A lysine at the very end of the target sequence places a positive charge beside a site otherwise rich in methionines. The target is a TfoX N-terminal domain-containing protein from Bythopirellula, possibly just one domain of it, and the binder is a nanobody. None of these binders has been made or assayed, so every structure and outcome is a prediction.

Target: MFGGVCFMANGNMCVGAWKGSLVVRLARKKHDETQSETHVRPMDITGKVMRGWALVESAGIKSGSVLKSWVHRAAKFAELLPAK

Starting nanobody: EVQLVESGGGLVQPGGSLRLSCAASGFTISNYTMAWFRQAPGKEREGVSGIIQVFDSTYYADSVKGRFTISSDNAKNTVYLQMNSLRPEDTAVYYCARDRDPLDVGLRPSEAAYWGKGTLVTVSS

In silico complex, binder last:
Amino acid sequence: MFGGVCFMANGNMCVGAWKGSLVVRLARKKHDETQSETHVRPMDITGKVMRGWALVESAGIKSGSVLKSWVHRAAKFAELLPAK
Amino acid sequence: EVQLVESGGGLVQPGGSLRLSCAASGFTISNYTMAWFRQAPGKEREGVSGIIQVFDSTYYADSVKGRFTISSDNAKNTVYLQMNSLRPEDTAVYYCARDRDPLDVGLRPSEAAYWGKGTLVTVSS
């Protein structure tokens, strides 16, 4: 799954790897709740915070089970998005 | 000011190759999703290929898979479309675009935030 730089679900971006961190797409309405989690930072590559997206620092994905949990959360959200 | 300038179009015989270039200014392409679209005479504009630069992930319309390759040179702030094994049905004006979503790609015209002026590719005997 993470042999490349990102994974798509039904044509929508789901999870990706960027500079040693995991980028995940989650519900916009849960953005602030997610940002309060340990090792989570805003995704703001273009200079503005992208609500719903989260950057999980490498320290927050050291365990394979924790990494799988993040991937599962992102995949569940992606199932709610219209196929592209 | 965001500008996209395409070049490299021309007349080529079936089976031939062309490389299109899209020089970007006013922003750094490495932080965005870039795409190529095309519009044949009498048809609607359609997505051809896209690249999510942040993830170095590439996408292609089924009609061009295996024949076209999207790439970029971030030092030159330029996106390329290598078109091989060209067919008459590839004849179109090709447009470079920046997707409004920097982390995703849809290859639908409604998702483009900025467009180039286009470059004509004609594939004919």
């Amino acid at each position: 799954m993470f042999g490349g730089v990102c994974f798509m679900a039904n044509g929508n971006m789901c999870v990706g790897a960027w500079k040693g961190s995991l980028v995940v797409r989650l519900a916009r309405k849960k953005h602030d709740e997610t940002q309060s989690e340990t090792h989570v930072r805003p995704m703001d590559i273009t200079g503005k915070v992208m609500r719903g997206w989260a950057l999980v620092e490498s320290a927050g994905i050291k365990s394979g089970s924790v990494l799988k949990s993040w991937v599962h959360r992102a995949a569940k959200f992606a199932e709610l998005l219209p196929a592209k | 000011e965001v500008q996209l300038v395409e070049s490299g179009g021309g007349l080529v015989q079936p089976g031939g190759s062309l490389r299109l270039s899209c020089a970007a200014s006013g922003f750094t392409i490495s932080n965005y999703t870039m795409a190529w679209f095309r519009q044949a005479p009498g048809k609607e504009r359609e997505g051809v290929s896209g690249i999510i630069q942040v993830f170095d992930s590439t996408y292609y319309a089924d009609s061009v898979k295996g024949r076209f390759t999207i790439s970029s040179d971030n030092a030159k702030n330029t996106v390329y479309l290598q078109m091989n094994s060209l067919r008459p049905e590839d004849t179109a004006v090709y447009y470079c675009a920046r997707d409004r979503d920097p982390l995703d790609v849809g290859l639908r015209p409604s998702e483009a935030a900025y467009w180039g002026k286009g470059t004509l590719v004609t594939v004919s005997s």

Residues are numbered sequentially along each chain, without an antibody numbering scheme. The nanobody's CDR1 lies against target I45 and T46, and its CDR2 against a stretch of strands. Its CDR3 reaches target M50, W53, R25 and that terminal lysine, K84. Every swap is in the nanobody, and each candidate is compared with its parent, the best design so far.

What happens when I52R and F55W in CDR2 are combined with R108L in CDR3?

Result: Predicted affinity falls sharply. In the parent, I52 has no stable contact, F55 rests on target V5, C6, M13, G16, A17 and V23, and R108 lies against target K84 despite their like charges. The candidate cannot be placed with confidence, and no one swap can be blamed.

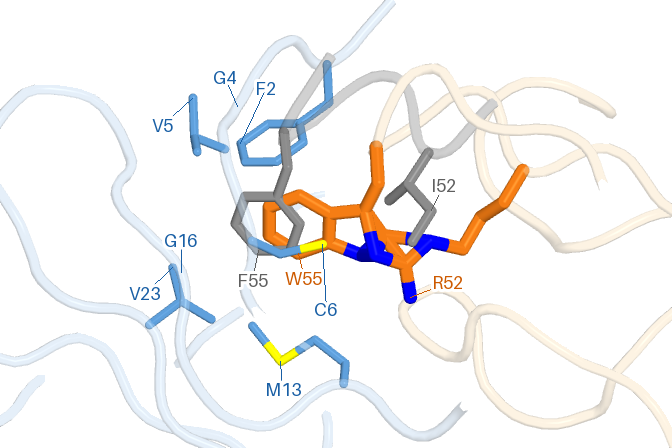
F55W and I52R near target C6, M13 and V23, with old side chains gray, new ones orange and target residues blue. In every panel, a dashed line is a polar contact in that particular model; some don't hold up in repeat predictions, and the text doesn't count them.

How does N31I, in CDR1, fare?

Result: Predicted binding is essentially unchanged. The asparagine touches target I45, and the isoleucine reaches T46 as well. The extra hydrophobic contact brings no clear gain, so the swap is left behind.

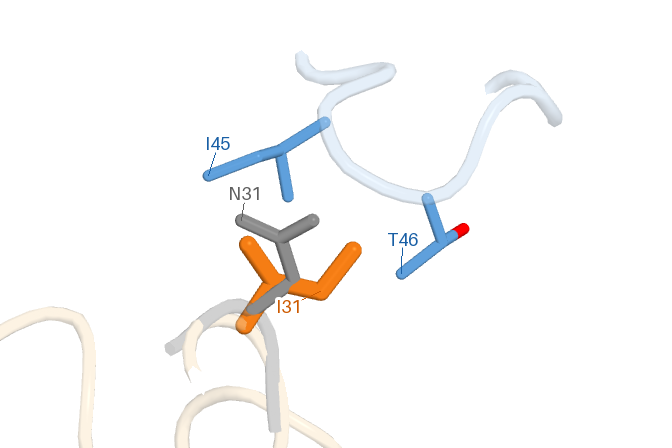
N31I beside target I45 and T46.

What does D101Y do in CDR3?

Result: The candidate scores about level with the parent. The aspartate only grazes target R25 and M50, and the tyrosine finds no lasting partner. Little seems to be lost or gained, and the parent stays.

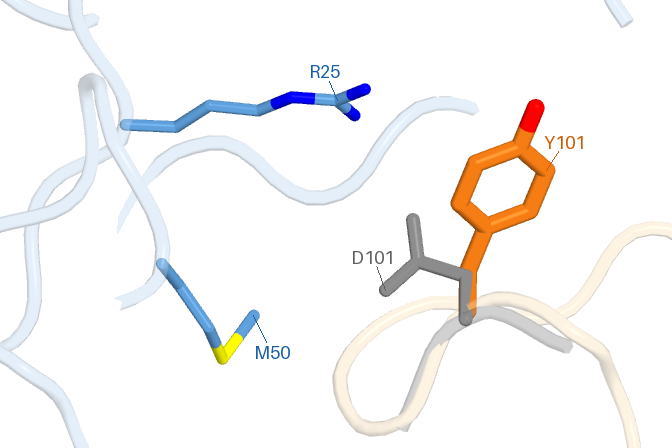
D101Y with target R25 and M50.

And D104V, further along that loop?

Result: This swap is computed to be highly unfavorable. D104 sits against target N12 and M13, hydrogen-bonds to the M13 backbone, and forms salt bridges with target R25 and K84. Valine's side chain offers neither charge nor hydrogen bonding, which probably explains why no reliable complex emerges.

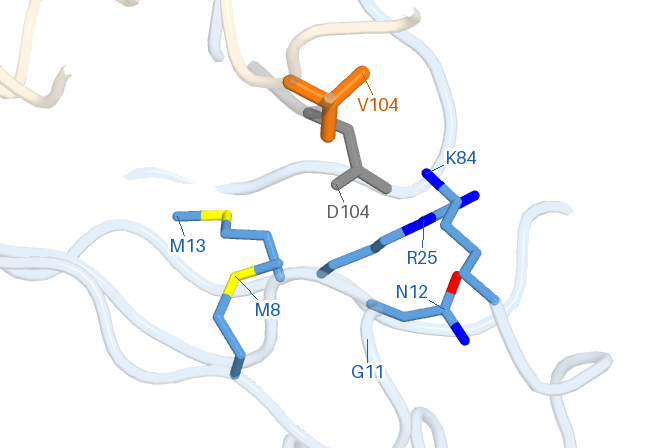
D104V among target N12, M13, R25 and K84.

What follows from L103F, next door?

Result: The candidate is a far poorer predicted binder. L103 nestles among target M43, M50 and W53, whereas the phenylalanine version has no dependable placement. Both residues are hydrophobic, so the likely issue is shape: a broad, rigid ring may not fit where a branched leucine does.

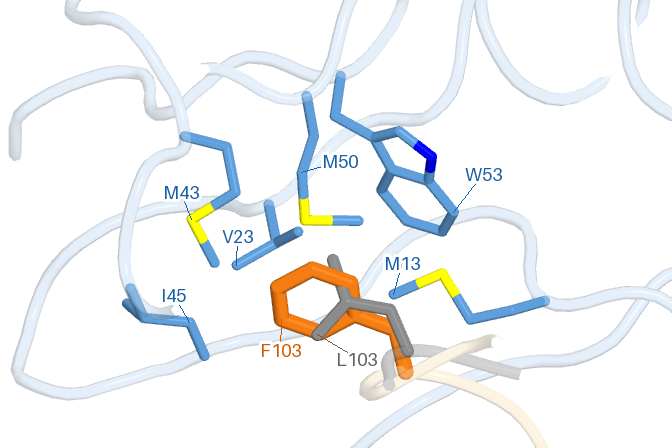
L103F among target M43, M50 and W53.

How does D104Y compare with the parent?

Result: Predicted binding is greatly reduced, and the binding geometry becomes uncertain. Tyrosine can hydrogen-bond, but it is bulky and neutral. Like valine, it cannot replace the aspartate's salt bridges to target R25 and K84.

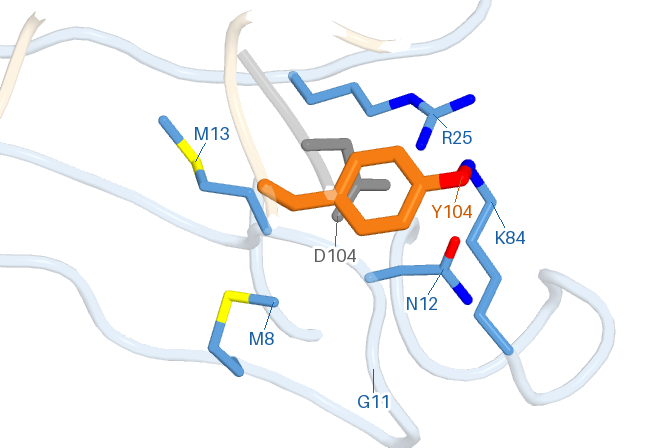
D104Y near target M13, R25 and K84.

What about R100F, also in CDR3?

Result: The candidate scores below the parent. R100 has no steady hold on the target, yet the phenylalanine version is not confidently positioned. The contacts do not explain this, though the arginine might help shape its own loop.

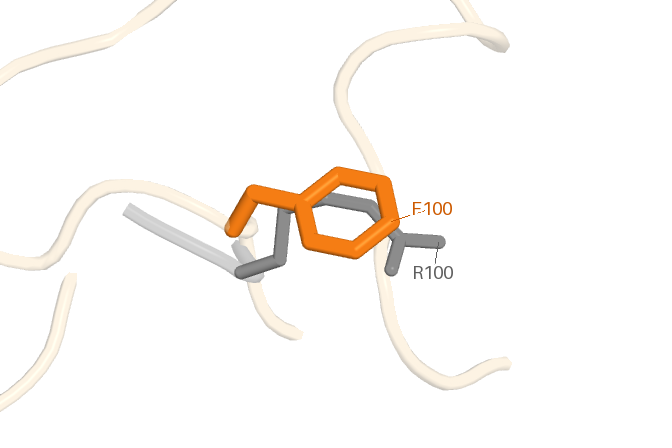
R100F, with no target residue near enough to draw.

What is the joint effect of F55Y in CDR2 with V105I and R108Y in CDR3?

Result: Predicted affinity drops steeply, and the model settles on no trustworthy arrangement. F55Y adds a hydroxyl to a ring lying on largely nonpolar target strands. The other swaps alter V105, whose backbone hydrogen-bonds to target K84, and R108, which leans on that same lysine. Their separate effects are unknown.

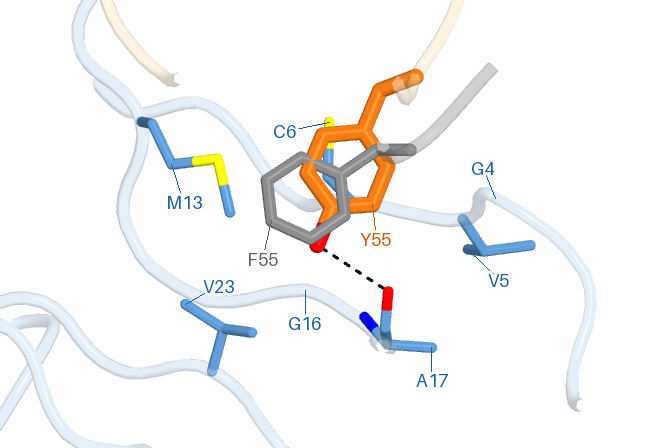
F55Y over target V5, C6, M13 and V23.

Where does D101E leave the design?

Result: Predicted binding is improved, and this candidate becomes the parent. The aspartate brushes target R25 and M50, while the glutamate brushes R25 and W53. A longer side chain may place the negative charge better near R25, but no salt bridge appears, so that explanation is tentative.

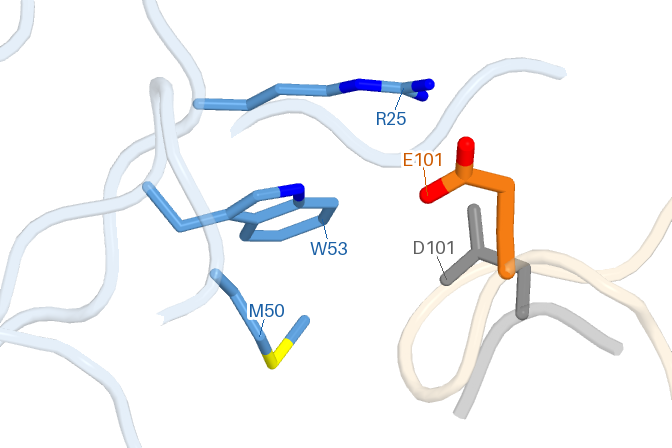
D101E with target R25, M50 and W53.

What comes of I29V and T33S in CDR1 together with Q53L in CDR2?

Result: Predicted affinity rises, and all three swaps are carried forward alongside D101E. None of these positions holds a steady target contact before or after, so direct contacts cannot account for the gain. The swaps may adjust how the loops sit, but none can be credited individually.

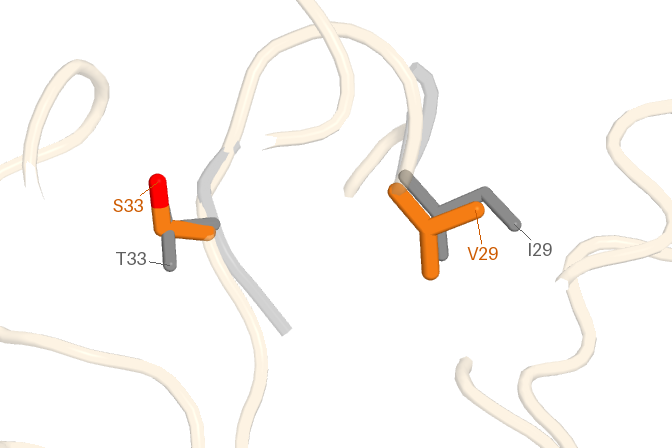
I29V and T33S, with no target residue near enough to draw.

How does the new parent respond to L103N?

Result: The candidate scores far below it, with no convincing bound structure. Asparagine is close to leucine in size, but its polar amide is probably a poor partner for target M43, M50 and W53. Taken with L103F, this suggests that both shape and hydrophobicity matter here.

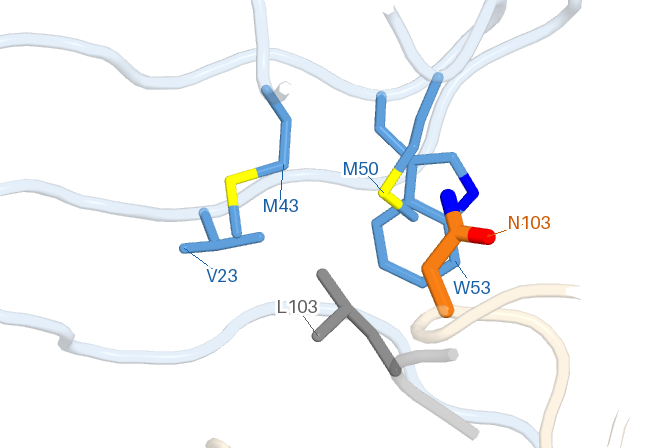
L103N, overlaid on the earlier design's pose, with target M43, M50 and W53.

What does V105W do in CDR3?

Result: Predicted binding is much reduced. The backbone hydrogen bond to target K84 survives, and the tryptophan gains contact with target M8, but the nanobody's Y59 loses its own contact with M8. The large ring may be displacing a useful neighbor, so a new contact need not be a net gain.

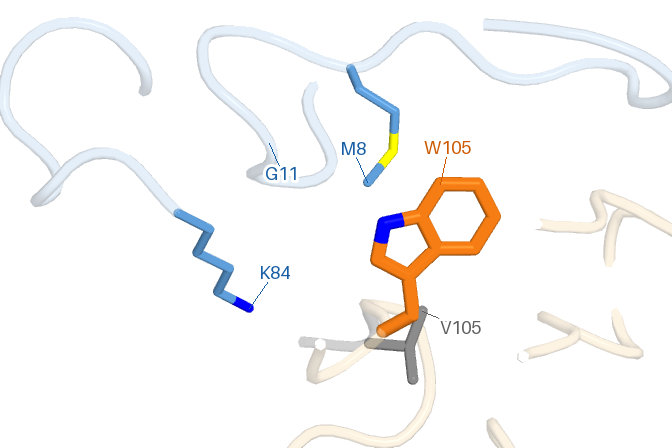
V105W with target M8, G11 and K84.

What is the outcome of D104T?

Result: Predicted affinity falls a long way, and the nanobody's position is left in doubt. Threonine is small and polar, yet it cannot form the aspartate's salt bridges with target R25 and K84. Valine, tyrosine and threonine differ widely but all lack negative charge, the likeliest common cause.

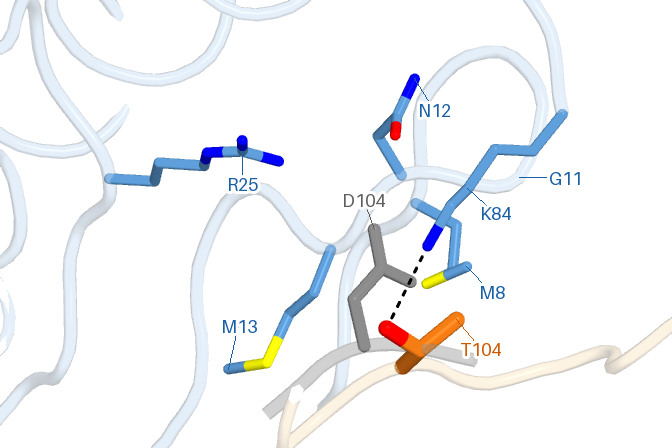
D104T among target N12, M13, R25 and K84.

How does F55W behave on its own?

Result: Predicted binding stays about the same, and the parent is kept. Here F55 covers target G4, C6, M13, G16 and V23. Tryptophan trades G4 for V5 and adds a hydrogen bond to the backbone of target A17. The surface evidently accepts a larger aromatic ring, hinting that I52R, R108L or the combination caused the first candidate's loss, although its parent was different.

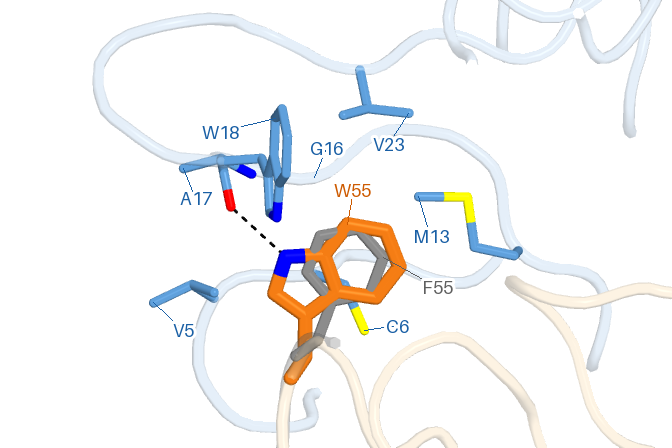
F55W with target V5, C6, M13, A17 and V23.

What happens with Y32M in CDR1 plus P102I and L103P in CDR3?

Result: Together they are computed to be strongly unfavorable, leaving the complex poorly defined. In the parent, Y32 touches target T46, P102 touches T46 and M50, and L103 sits among M43, M50 and W53. Shifting the proline could reshape CDR3 while removing leucine's hydrophobic reach, but the swaps cannot be separated.

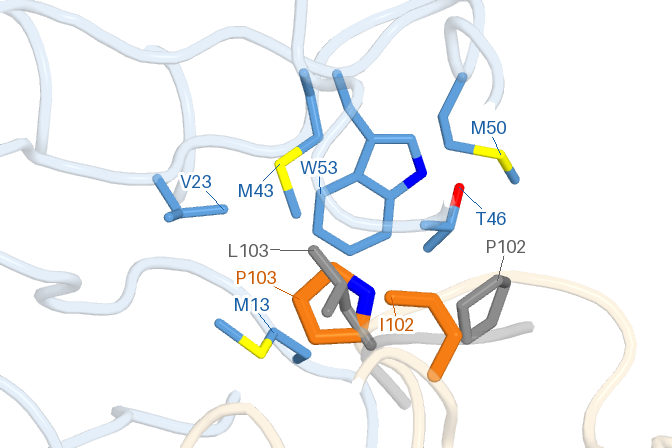
L103P and P102I near target M43, T46, M50 and W53.

How do F55K and Y59L in CDR2 fare with R108D in CDR3?

Result: This is a much poorer predicted binder, with no secure docking position. F55K brings charge to the nonpolar strands, and Y59L removes the ring lying on target M8. R108D offers target K84 an opposite charge, but replaces an arginine that now hydrogen-bonds to the backbone of target A83. Any of these could contribute.

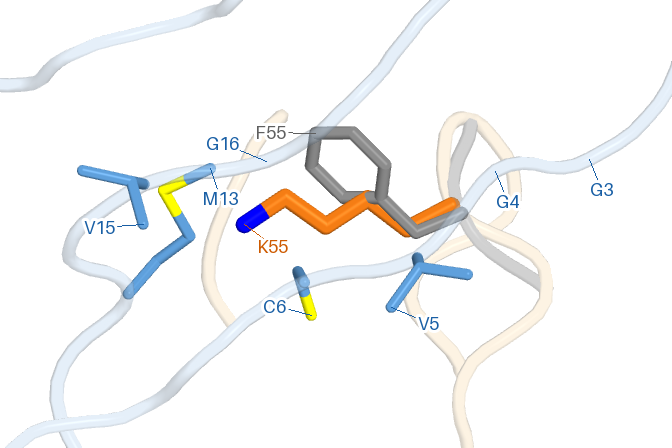
F55K, overlaid on the earlier design's pose, near target G4, C6, M13 and G16.

What results from N31K, F55I and E101V, one in each CDR?

Result: The candidate scores far below the parent, and its binding mode is unresolved. N31K puts a charge beside target I45, F55I removes the flat ring from the strands, and E101V takes away the acid near target R25. Losing the ring is a plausible cause, but it is not isolated here.

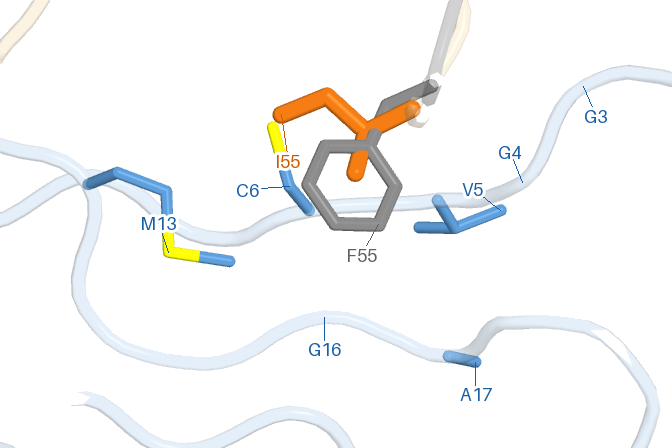
F55I, overlaid on the earlier design's pose, near target G4, C6, M13 and G16.

The best design overall carries I29V, T33S, Q53L and D101E. It is a far better predicted binder than the start, with moderate confidence in its modelled interface. That interface also shows nanobody I52 touching target M8, and nanobody E111 forming a salt bridge with target K84.

Final nanobody: EVQLVESGGGLVQPGGSLRLSCAASGFTVSNYSMAWFRQAPGKEREGVSGIILVFDSTYYADSVKGRFTISSDNAKNTVYLQMNSLRPEDTAVYYCARDREPLDVGLRPSEAAYWGKGTLVTVSS

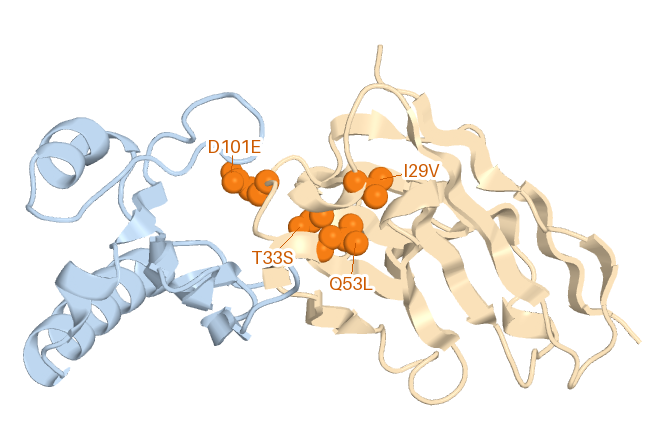
The whole final complex, with the target pale blue, the nanobody pale orange and side chains that differ from the start as orange spheres.

So what does this target want from a binder? The predictions favor an aspartate at nanobody position 104, between target R25 and K84, and a leucine at 103, against target M43, M50 and W53. At 55 they favor an aromatic ring over the strands, with phenylalanine and tryptophan about equal. Nanobody Y32, Y59, P102 and R108 add supporting contacts, though none is swapped alone.

Around that core, the predictions favor glutamate at 101, arginine at 100, and V29, S33 and L53 as a set. They argue against a neutral residue at 104, an aromatic ring or polar amide at 103, and a side chain as bulky as tryptophan at 105.